# Antibody Fv designs against a phage virion structural protein

The target was a virion structural protein from unclassified Caudoviricetes, possibly a single domain of it.

Target sequence: MAITIPYTRLASFKNLDKNLRWGQAFHSHMELHKITNPEDKEWCDKLWNADDRTAADLLASVVDYNN

Starting Fv, numbered sequentially along each chain: VH: QVQLQESGPGLVKPSETLSLTCTVSGGSISTKKEAWGWIRQPPGKGLEWIGSIYYNRQTNYNPSLKSRVTISVDTSKNQFSLKMNSMTAADTAVYYCARIKLMFTIDGNLRLLIYLDYWGQGTLVTVSS VL: QSALTQPPSVSGAPGQRVAISCTGSSALIGEDAAAHWYQQLPRTAPKLLIYGNSNRPSGVPDRFSGSQSGTSASLVITGLQPEDEADYFCQSLDINTNLPVFGTGTKVTVL

Predicted complex (target, then binder):
């Protein structure tokens, strides 16, 4: 898996759209729909479909904690 | 149950390098969503975070110490280590190693929880001529 | 540098309730950040007492509880026992810098 999300992008993001789950809002914010390679796309699709608990779990494995 | 044990010299001369090792048992140093940290406490004073090394080998250091600190991992021995250069009397403290849990939670807002669930017993390091 | 401020000391008689505050900026305590608490008995290493504002690890008595409101977190000890005499530290993560920050510490004295 090559997808990496800078911590600073997570820390600055707020979900302001009450009609979206957090994972959907973040997916849209980061424009993850543009990712097409199969392994990274699978992770992005999981994030889109995730409830908040699952979304939180998905983040931990892809965060760059130094940026 | 995870256990951590610090080892290294208790006495360091001024300007020399401190080298400490933390041996981890009852768990793997490579476990995802974990990091491994060093914390110090001058006698009778509070706790100061020194730095940590994440399961993916990224490091995060206290900016006031960053120029003097290196944290590394030896996976074959299930150990992580602290090197701190240019020691002075102000660096005299009890040094602890700890396991750090990394947890995101989402309850309307995203939170990153970083907390230290297991600590070593501590080792006193005195900097004296 | 960010700071988490605690009262230097609190005291209570056995059986009483004591509370310890931990106050900081919104980057340290708030909707985006949580407080954790450690107990340090005399001459021992700190031990995790509360994480994520209010969660008790297995083995921590239910007389210890935590909460957060605004930019303040609180640790409450009910039914104070002599063995609760210790130093207590809060800790959080500065969300702007990704740096762990420890509170100034509070000595609890059991009268």
């Amino acid at each position: 898996m090559a997808i990496t999300i800078p911590y600073t992008r997570l820390a600055s993001f707020k979900n302001l759209d009450k009609n979206l789950r957090w994972g959907q809002a973040f997916h849209s914010h980061m424009e993850l729909h543009k990712i097409t390679n199969p392994e990274d796309k699978e992770w992005c699709d999981k994030l889109w479909n995730a409830d908040d608990r699952t979304a939180a779990d998905l983040l931990a494995s892809v965060v760059d904690y130094n940026n | 149950q995870v256990q951590l044990q610090e080892s290294g010299p208790g006495l360091v001369k001024p300007s020399e390098t401190l080298s400490l090792t933390c041996t981890v048992s009852g768990g793997s140093i490579s476990t995802k969503k974990e990091a491994w940290g060093w914390i110090r406490q001058p006698p009778g004073k509070g706790l100061e975070w020194i730095g940590s090394i994440y399961y993916n080998r990224q490091t995060n250091y206290n900016p006031s110490l960053k120029s003097r600190v290196t944290i590394s991992v030896d996976t074959s021995k299930n150990q992580f280590s602290l090197k701190m250069n240019s020691m002075t009397a102000a660096d005299t403290a009890v040094y602890y190693c700890a396991r750090i849990k990394l947890m995101f939670t989402i309850d309307g807002n995203l939170r990153l929880l970083i907390y230290l669930d297991y600590w070593g017993q501590g080792t006193l390091v005195t900097v004296s001529s | 540098q960010s700071a988490l401020t605690q009262p230097p000391s609190v005291s209570g008689a056995p059986g009483q309730r004591v509370a310890i505050s931990c106050t900081g900026s919104s980057a340290l305590i708030g909707e985006d950040a949580a407080a954790h608490w450690y107990q340090q008995l005399p001459r021992t290493a700190p031990k995790l007492l509360i994480y994520g504002n209010s969660n008790r690890p297995s083995g921590v008595p239910d007389r210890f509880s935590g909460s957060q409101s605004g930019t303040s977190a609180s640790l409450v000890i009910t039914g104070l026992q002599p063995e609760d005499e210790a130093d207590y530290f809060c800790q959080s993560l500065d969300i702007n810098t990704n740096l762990p920050v420890f509170g100034t510490g509070t000595k609890v004295t059991v009268l």

All structures and binding effects were computed, and none was measured.

## Heavy-chain loops and CDR-L1

VH Asn60→Val + VH Ile114→Met was predicted to improve binding and became the current lead. In CDR-H2, Asn60 had grazed target Asn66, and valine grazed Tyr65 as well. Position 114, in CDR-H3, made no steady contact before or after. These contacts did not explain the gain.

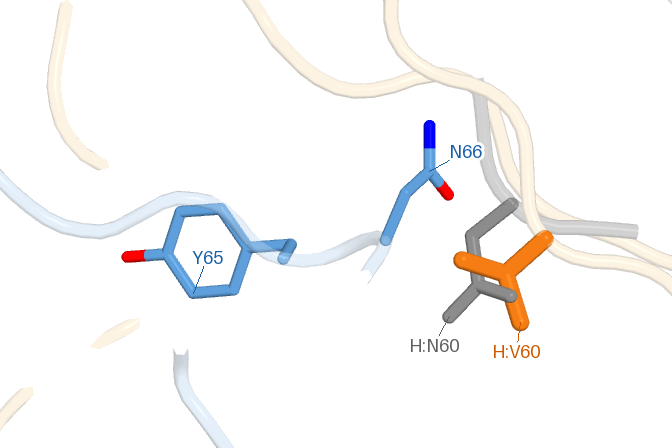
VH Asn60→Val beside target Tyr65 and Asn66, with the old side chain gray, the new one orange and target residues blue. In every panel, a dashed line is a polar contact in that particular model; the text goes by what most predictions agree on, which may be fewer bonds.

VH Phe104→Glu ranked level with the current lead and was not kept. The CDR-H3 phenylalanine had rested on target Leu10, Ala56, Ala60 and Val63, a nonpolar patch ill suited to a charge. Glutamate found no steady partner, but the pose shifted, and new packing by VH Lys32 and Tyr55 may have compensated.

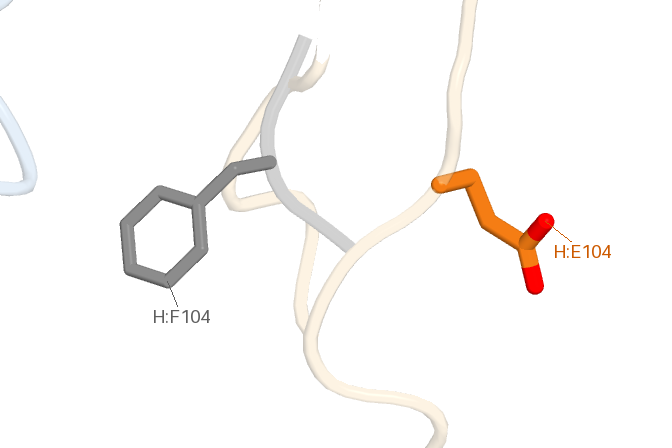
VH Phe104→Glu, with the old binder laid onto the new pose and no target residue near enough to draw.

VL Asp32→Met left predicted binding about unchanged and was set aside. This CDR-L1 position traded a salt bridge with target Lys14 for packing against the same lysine, whose long hydrocarbon stem can accommodate a nonpolar neighbor.

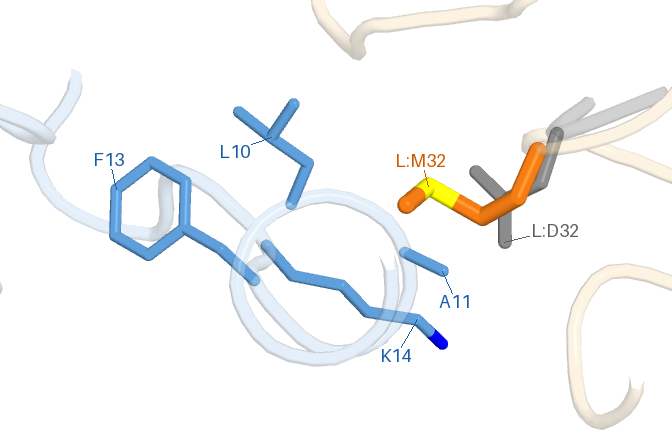
VL Asp32→Met with target Leu10, Ala11, Phe13 and Lys14.

VH Leu112→Ile scored above the current lead and replaced it. Leucine in CDR-H3 had touched target Tyr7 and Tyr65, whereas isoleucine kept only Tyr7. Elsewhere, VH Gln58 gained a hydrogen bond to target Asn66 and VH Leu110 lost target Leu59. The different branching may have let the loops settle more favorably.

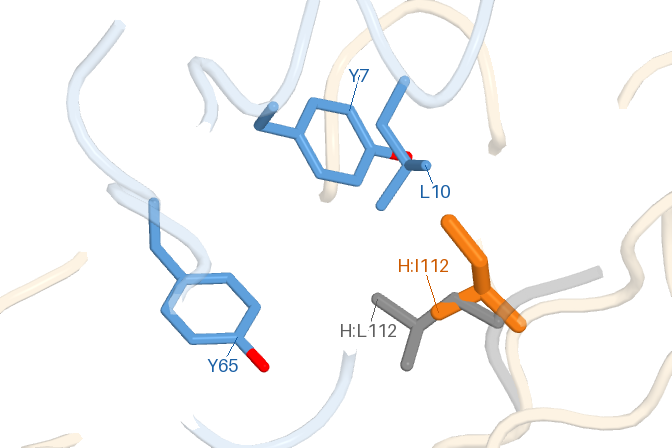
VH Leu112→Ile with target Tyr7, Leu10 and Tyr65.

VH Lys33→Arg + VL Asp94→Pro made no clear difference in the model and was dropped. Arginine preserved the CDR-H1 salt bridge to target Asp57 and the packing on Ala60, as expected of another long cation. Proline gave up a faint CDR-L3 contact with target Tyr7.

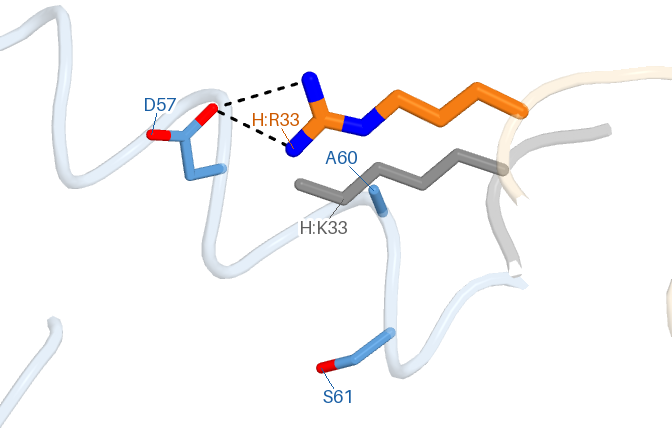
VH Lys33→Arg with target Asp57, Ala60 and Ser61.

## Around target Tyr65

VH Asn56→Ser + VH Leu102→Phe was computed to be unfavorable and was discarded. The shorter serine in CDR-H2 lost light contacts with target Val63 and Tyr65, while phenylalanine in CDR-H3 met Tyr65 as leucine had. Hydrogen bonds from VH Gln58 to the target Tyr65 backbone and from the VH Thr59 backbone to target Asn66 disappeared. Either replacement could have disturbed this hold on the target's C-terminal tail.

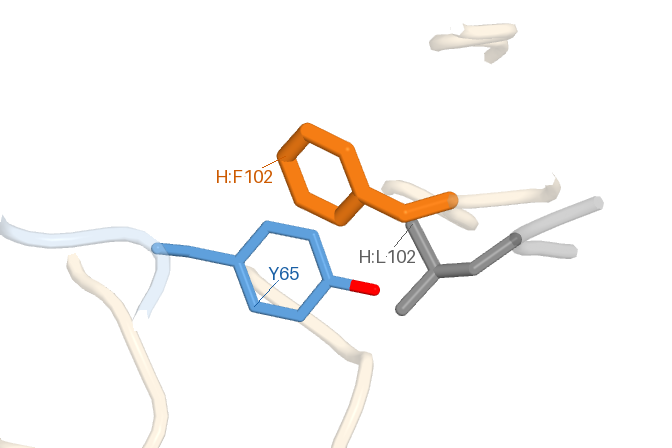
VH Leu102→Phe with target Tyr65.

VH Tyr54→Ile + VH Val60→Tyr ranked worse, so the current lead stood. Isoleucine still packed on target Tyr65, and the bulky new tyrosine only brushed it. VH Tyr55 lost its hydrogen bond to the target Ala60 backbone, and VH Thr59 lost its bond to target Asn66, suggesting a less well seated CDR-H2.

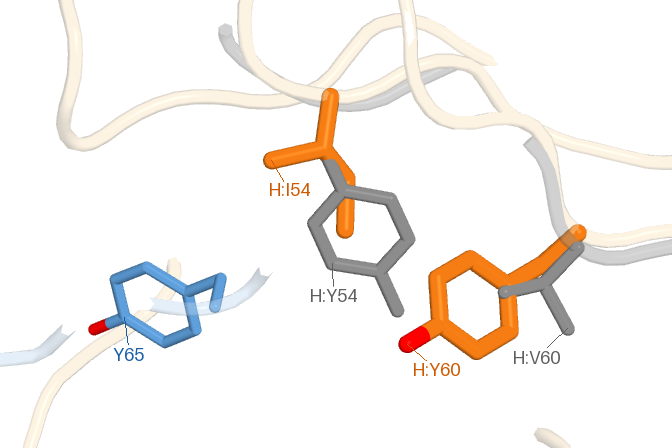
VH Val60→Tyr + VH Tyr54→Ile near target Tyr65, with the old binder laid onto the new pose.

VH Tyr54→Trp was predicted to impair binding and was not retained. Tryptophan kept the contact with target Tyr65, but VH Tyr55 and Gln58 lost hydrogen bonds to target Ala60 and Asn66, respectively. The larger ring may have displaced its neighbors.

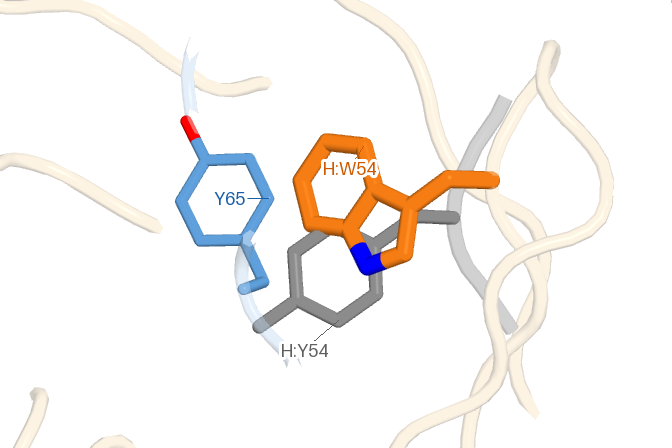
VH Tyr54→Trp with target Tyr65.

VH Tyr55→Phe + VH Leu102→His scored about the same as the current lead, which stayed. Lacking the hydroxyl, phenylalanine exchanged the bond to the target Ala60 backbone for packing on Ser61. Histidine maintained contact with target Tyr65. New hydrogen bonds elsewhere, including one from VH Gln58 to the target Val63 backbone, may have balanced the losses.

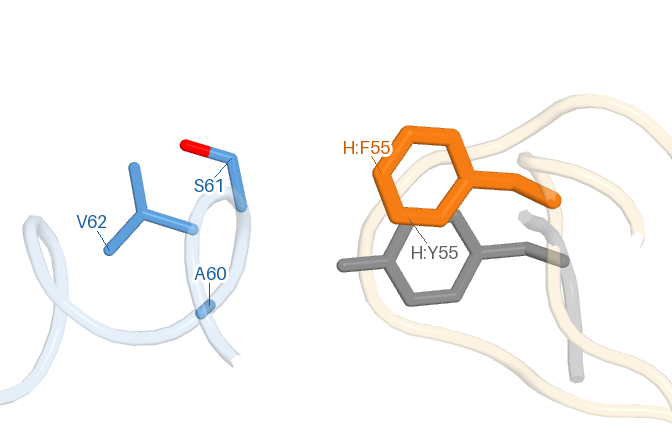
VH Tyr55→Phe with target Ala60, Ser61 and Val62.

## The CDR-H3 tip and CDR-H2

VH Tyr54→Trp + VH Leu110→Phe ranked alongside the current lead and was not adopted. Tryptophan again lay against target Tyr65. Phenylalanine kept leucine's contacts with target Leu10 and Trp22 and also reached Leu59. Since Trp54 alone had been unfavorable in the same lead, fuller coverage of this hydrophobic patch probably offset its cost.

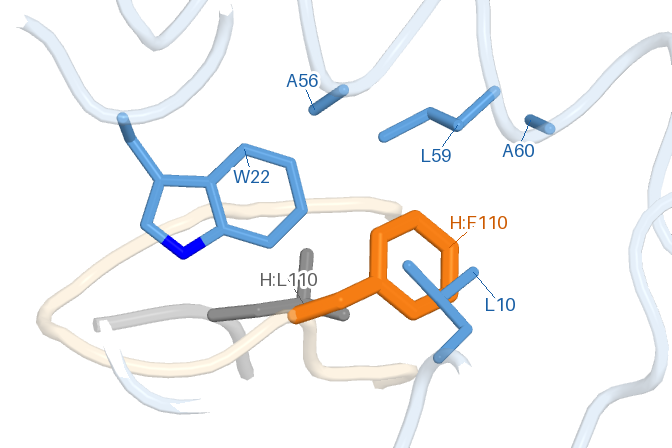
VH Leu110→Phe with target Leu10, Trp22, Ala56, Leu59 and Ala60.

VH Asn109→Gln was more likely to bind, by the model, and became the current lead. Both amides hydrogen-bonded to the target Asn15 backbone, but glutamine also packed on Lys14 and Asn15. The neighboring VH Gly108 gained a backbone bond to target Asp52. The extra methylene may have eased the fit of the CDR-H3 tip.

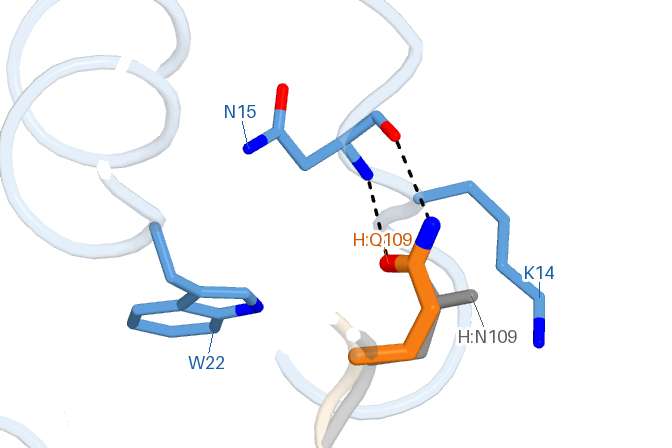
VH Asn109→Gln with target Lys14, Asn15 and Trp22.

VH Lys32→Leu + VH Thr59→Ala had no clear predicted effect and was left behind. Leucine lost a marginal CDR-H1 contact with target Ser61. Alanine only grazed target Asn66, where threonine's backbone had formed a hydrogen bond. A new bond from VL Asn98 to the target Tyr65 backbone perhaps made up the difference.

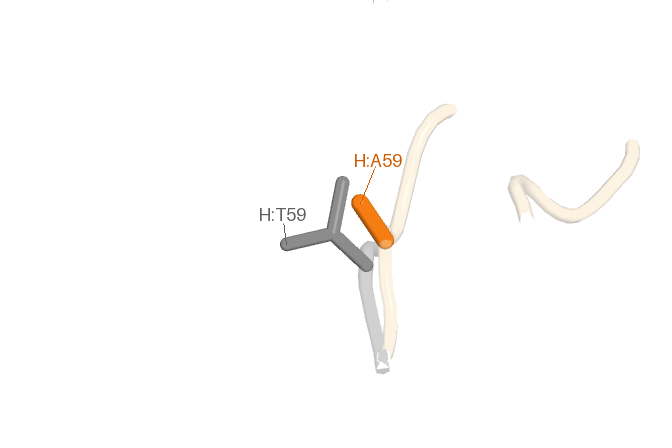
VH Thr59→Ala, with no target residue close enough to draw.

## CDR-L3

VL Pro100→Thr scored level with the current lead and was not carried forward. Neither residue touched the target steadily, consistent with a tolerant position outside the contact surface.

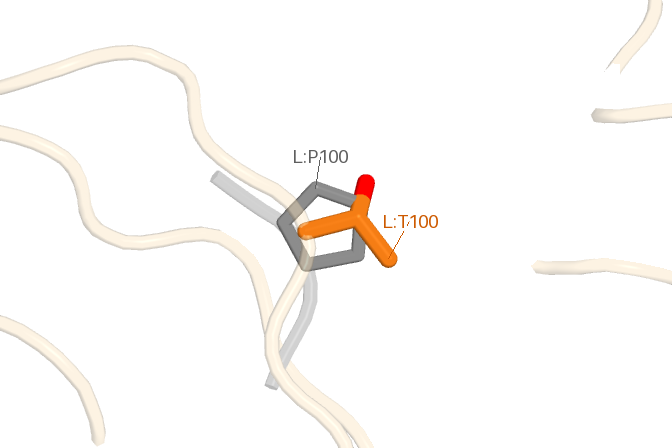
VL Pro100→Thr, with no target residue within drawing range.

VL Leu93→Asn was computed to be favorable and gave a new current lead. Both side chains only skimmed target Tyr7, so any benefit was probably indirect. VH Val60 gained packing on target Tyr65 and Asn67, and the VH Tyr61 backbone bonded to target Asn67, although some other heavy-chain contacts were lost.

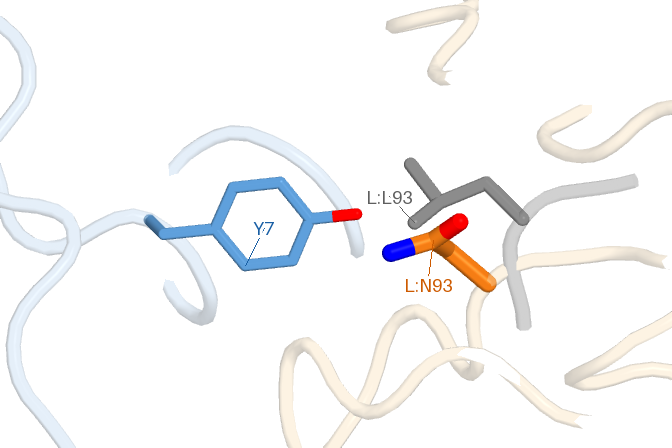
VL Leu93→Asn with target Tyr7.

## The target's helical face and flanking loops

VH Phe104→Glu + VH Gln109→Asn ranked far worse and was rejected. Glutamate abandoned phenylalanine's packing on target Ala56, Leu59, Ala60 and Val63, while asparagine still contacted target Lys14 and bonded to the Asn15 backbone. Stripping the hydrophobic patch was a plausible cause. However, Glu104 had been tolerated earlier in a shifted pose, and Asn109 undid a favorable replacement, so the drop could not be assigned to either alone.

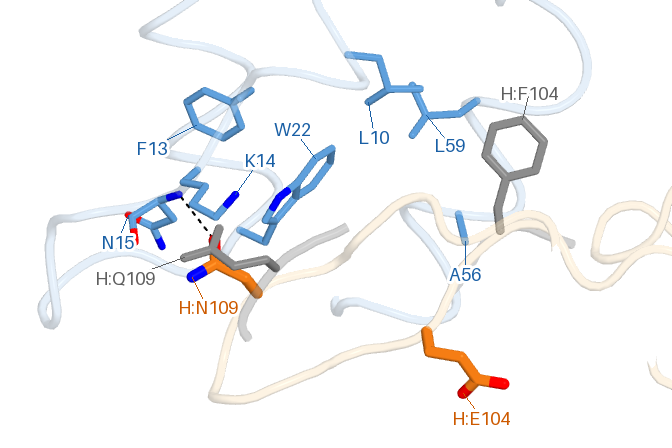
VH Gln109→Asn + VH Phe104→Glu with target Leu10, Phe13, Lys14, Asn15, Trp22, Ala56 and Leu59.

VH Val60→Asn + VL Asp32→Met was predicted to improve binding and was kept. Valine had packed along target Tyr65, Asn66 and Asn67. The restored asparagine instead packed on and hydrogen-bonded to Asn67, which also gained a backbone bond with VH Thr59. Methionine replaced the salt bridge to target Lys14 with packing on Ser12 and Lys14. Its neutral result in an earlier lead hinted that Asn60 helped, but neither replacement was isolated here.

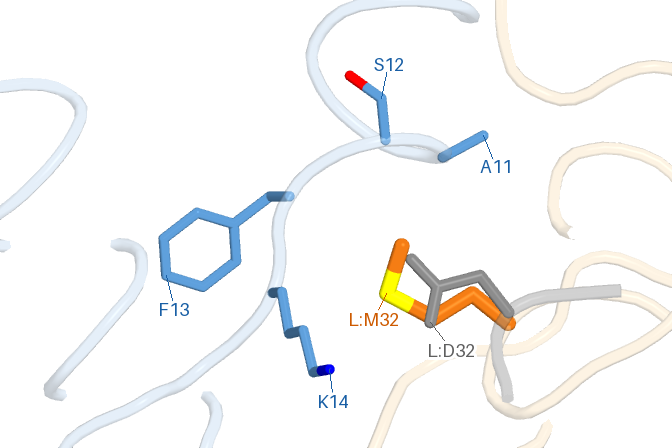
VL Asp32→Met with target Ala11, Ser12, Phe13 and Lys14.

## What the target favors

That design was the best overall, ranking far above the start with a confidently predicted interface. It carried VH Asn109→Gln + VH Leu112→Ile + VH Ile114→Met + VL Asp32→Met + VL Leu93→Asn.

Final sequence: VH: QVQLQESGPGLVKPSETLSLTCTVSGGSISTKKEAWGWIRQPPGKGLEWIGSIYYNRQTNYNPSLKSRVTISVDTSKNQFSLKMNSMTAADTAVYYCARIKLMFTIDGQLRILMYLDYWGQGTLVTVSS VL: QSALTQPPSVSGAPGQRVAISCTGSSALIGEMAAAHWYQQLPRTAPKLLIYGNSNRPSGVPDRFSGSQSGTSASLVITGLQPEDEADYFCQSNDINTNLPVFGTGTKVTVL

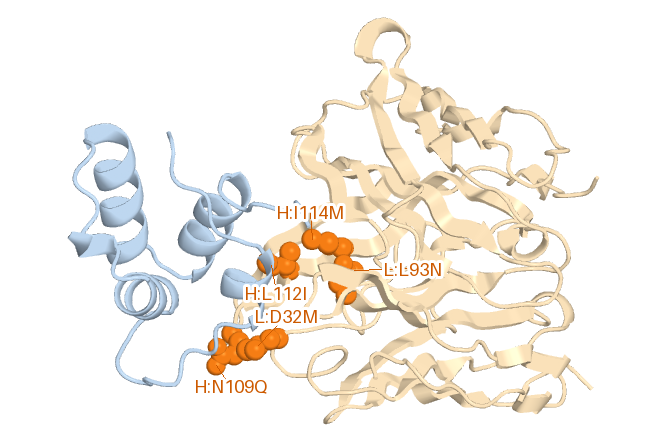
The whole final complex, with the target pale blue, the binder pale orange and side chains that differ from the start as orange spheres.

The predictions favored a largely hydrophobic CDR-H3. VH Phe104, Ile106 and Leu110 covered the target patch formed by Leu10, Trp22, Ala56, Leu59, Ala60 and Val63, while VH Ile112 and Met114 met target Tyr7. At VH 109, the longer amide of glutamine suited target Lys14 and Asn15.

Along the target's tail, the model favored VH Tyr54 against Tyr65, with hydrogen bonds to Asp64 through Asn67 supplied by the amides of VH Gln58 and Asn60 and by the CDR-H2 backbone. In the light chain, it preferred asparagine to leucine at VL 93 and accepted methionine at VL 32, with VL Glu31 providing a salt bridge to target Lys14 in the final design.

The predictions argued against tryptophan alone at VH 54 and against changes that loosened CDR-H2's hydrogen bonds without supplying others. A negative charge at VH 104 also looked risky, although its cost appeared to depend on the rest of the design.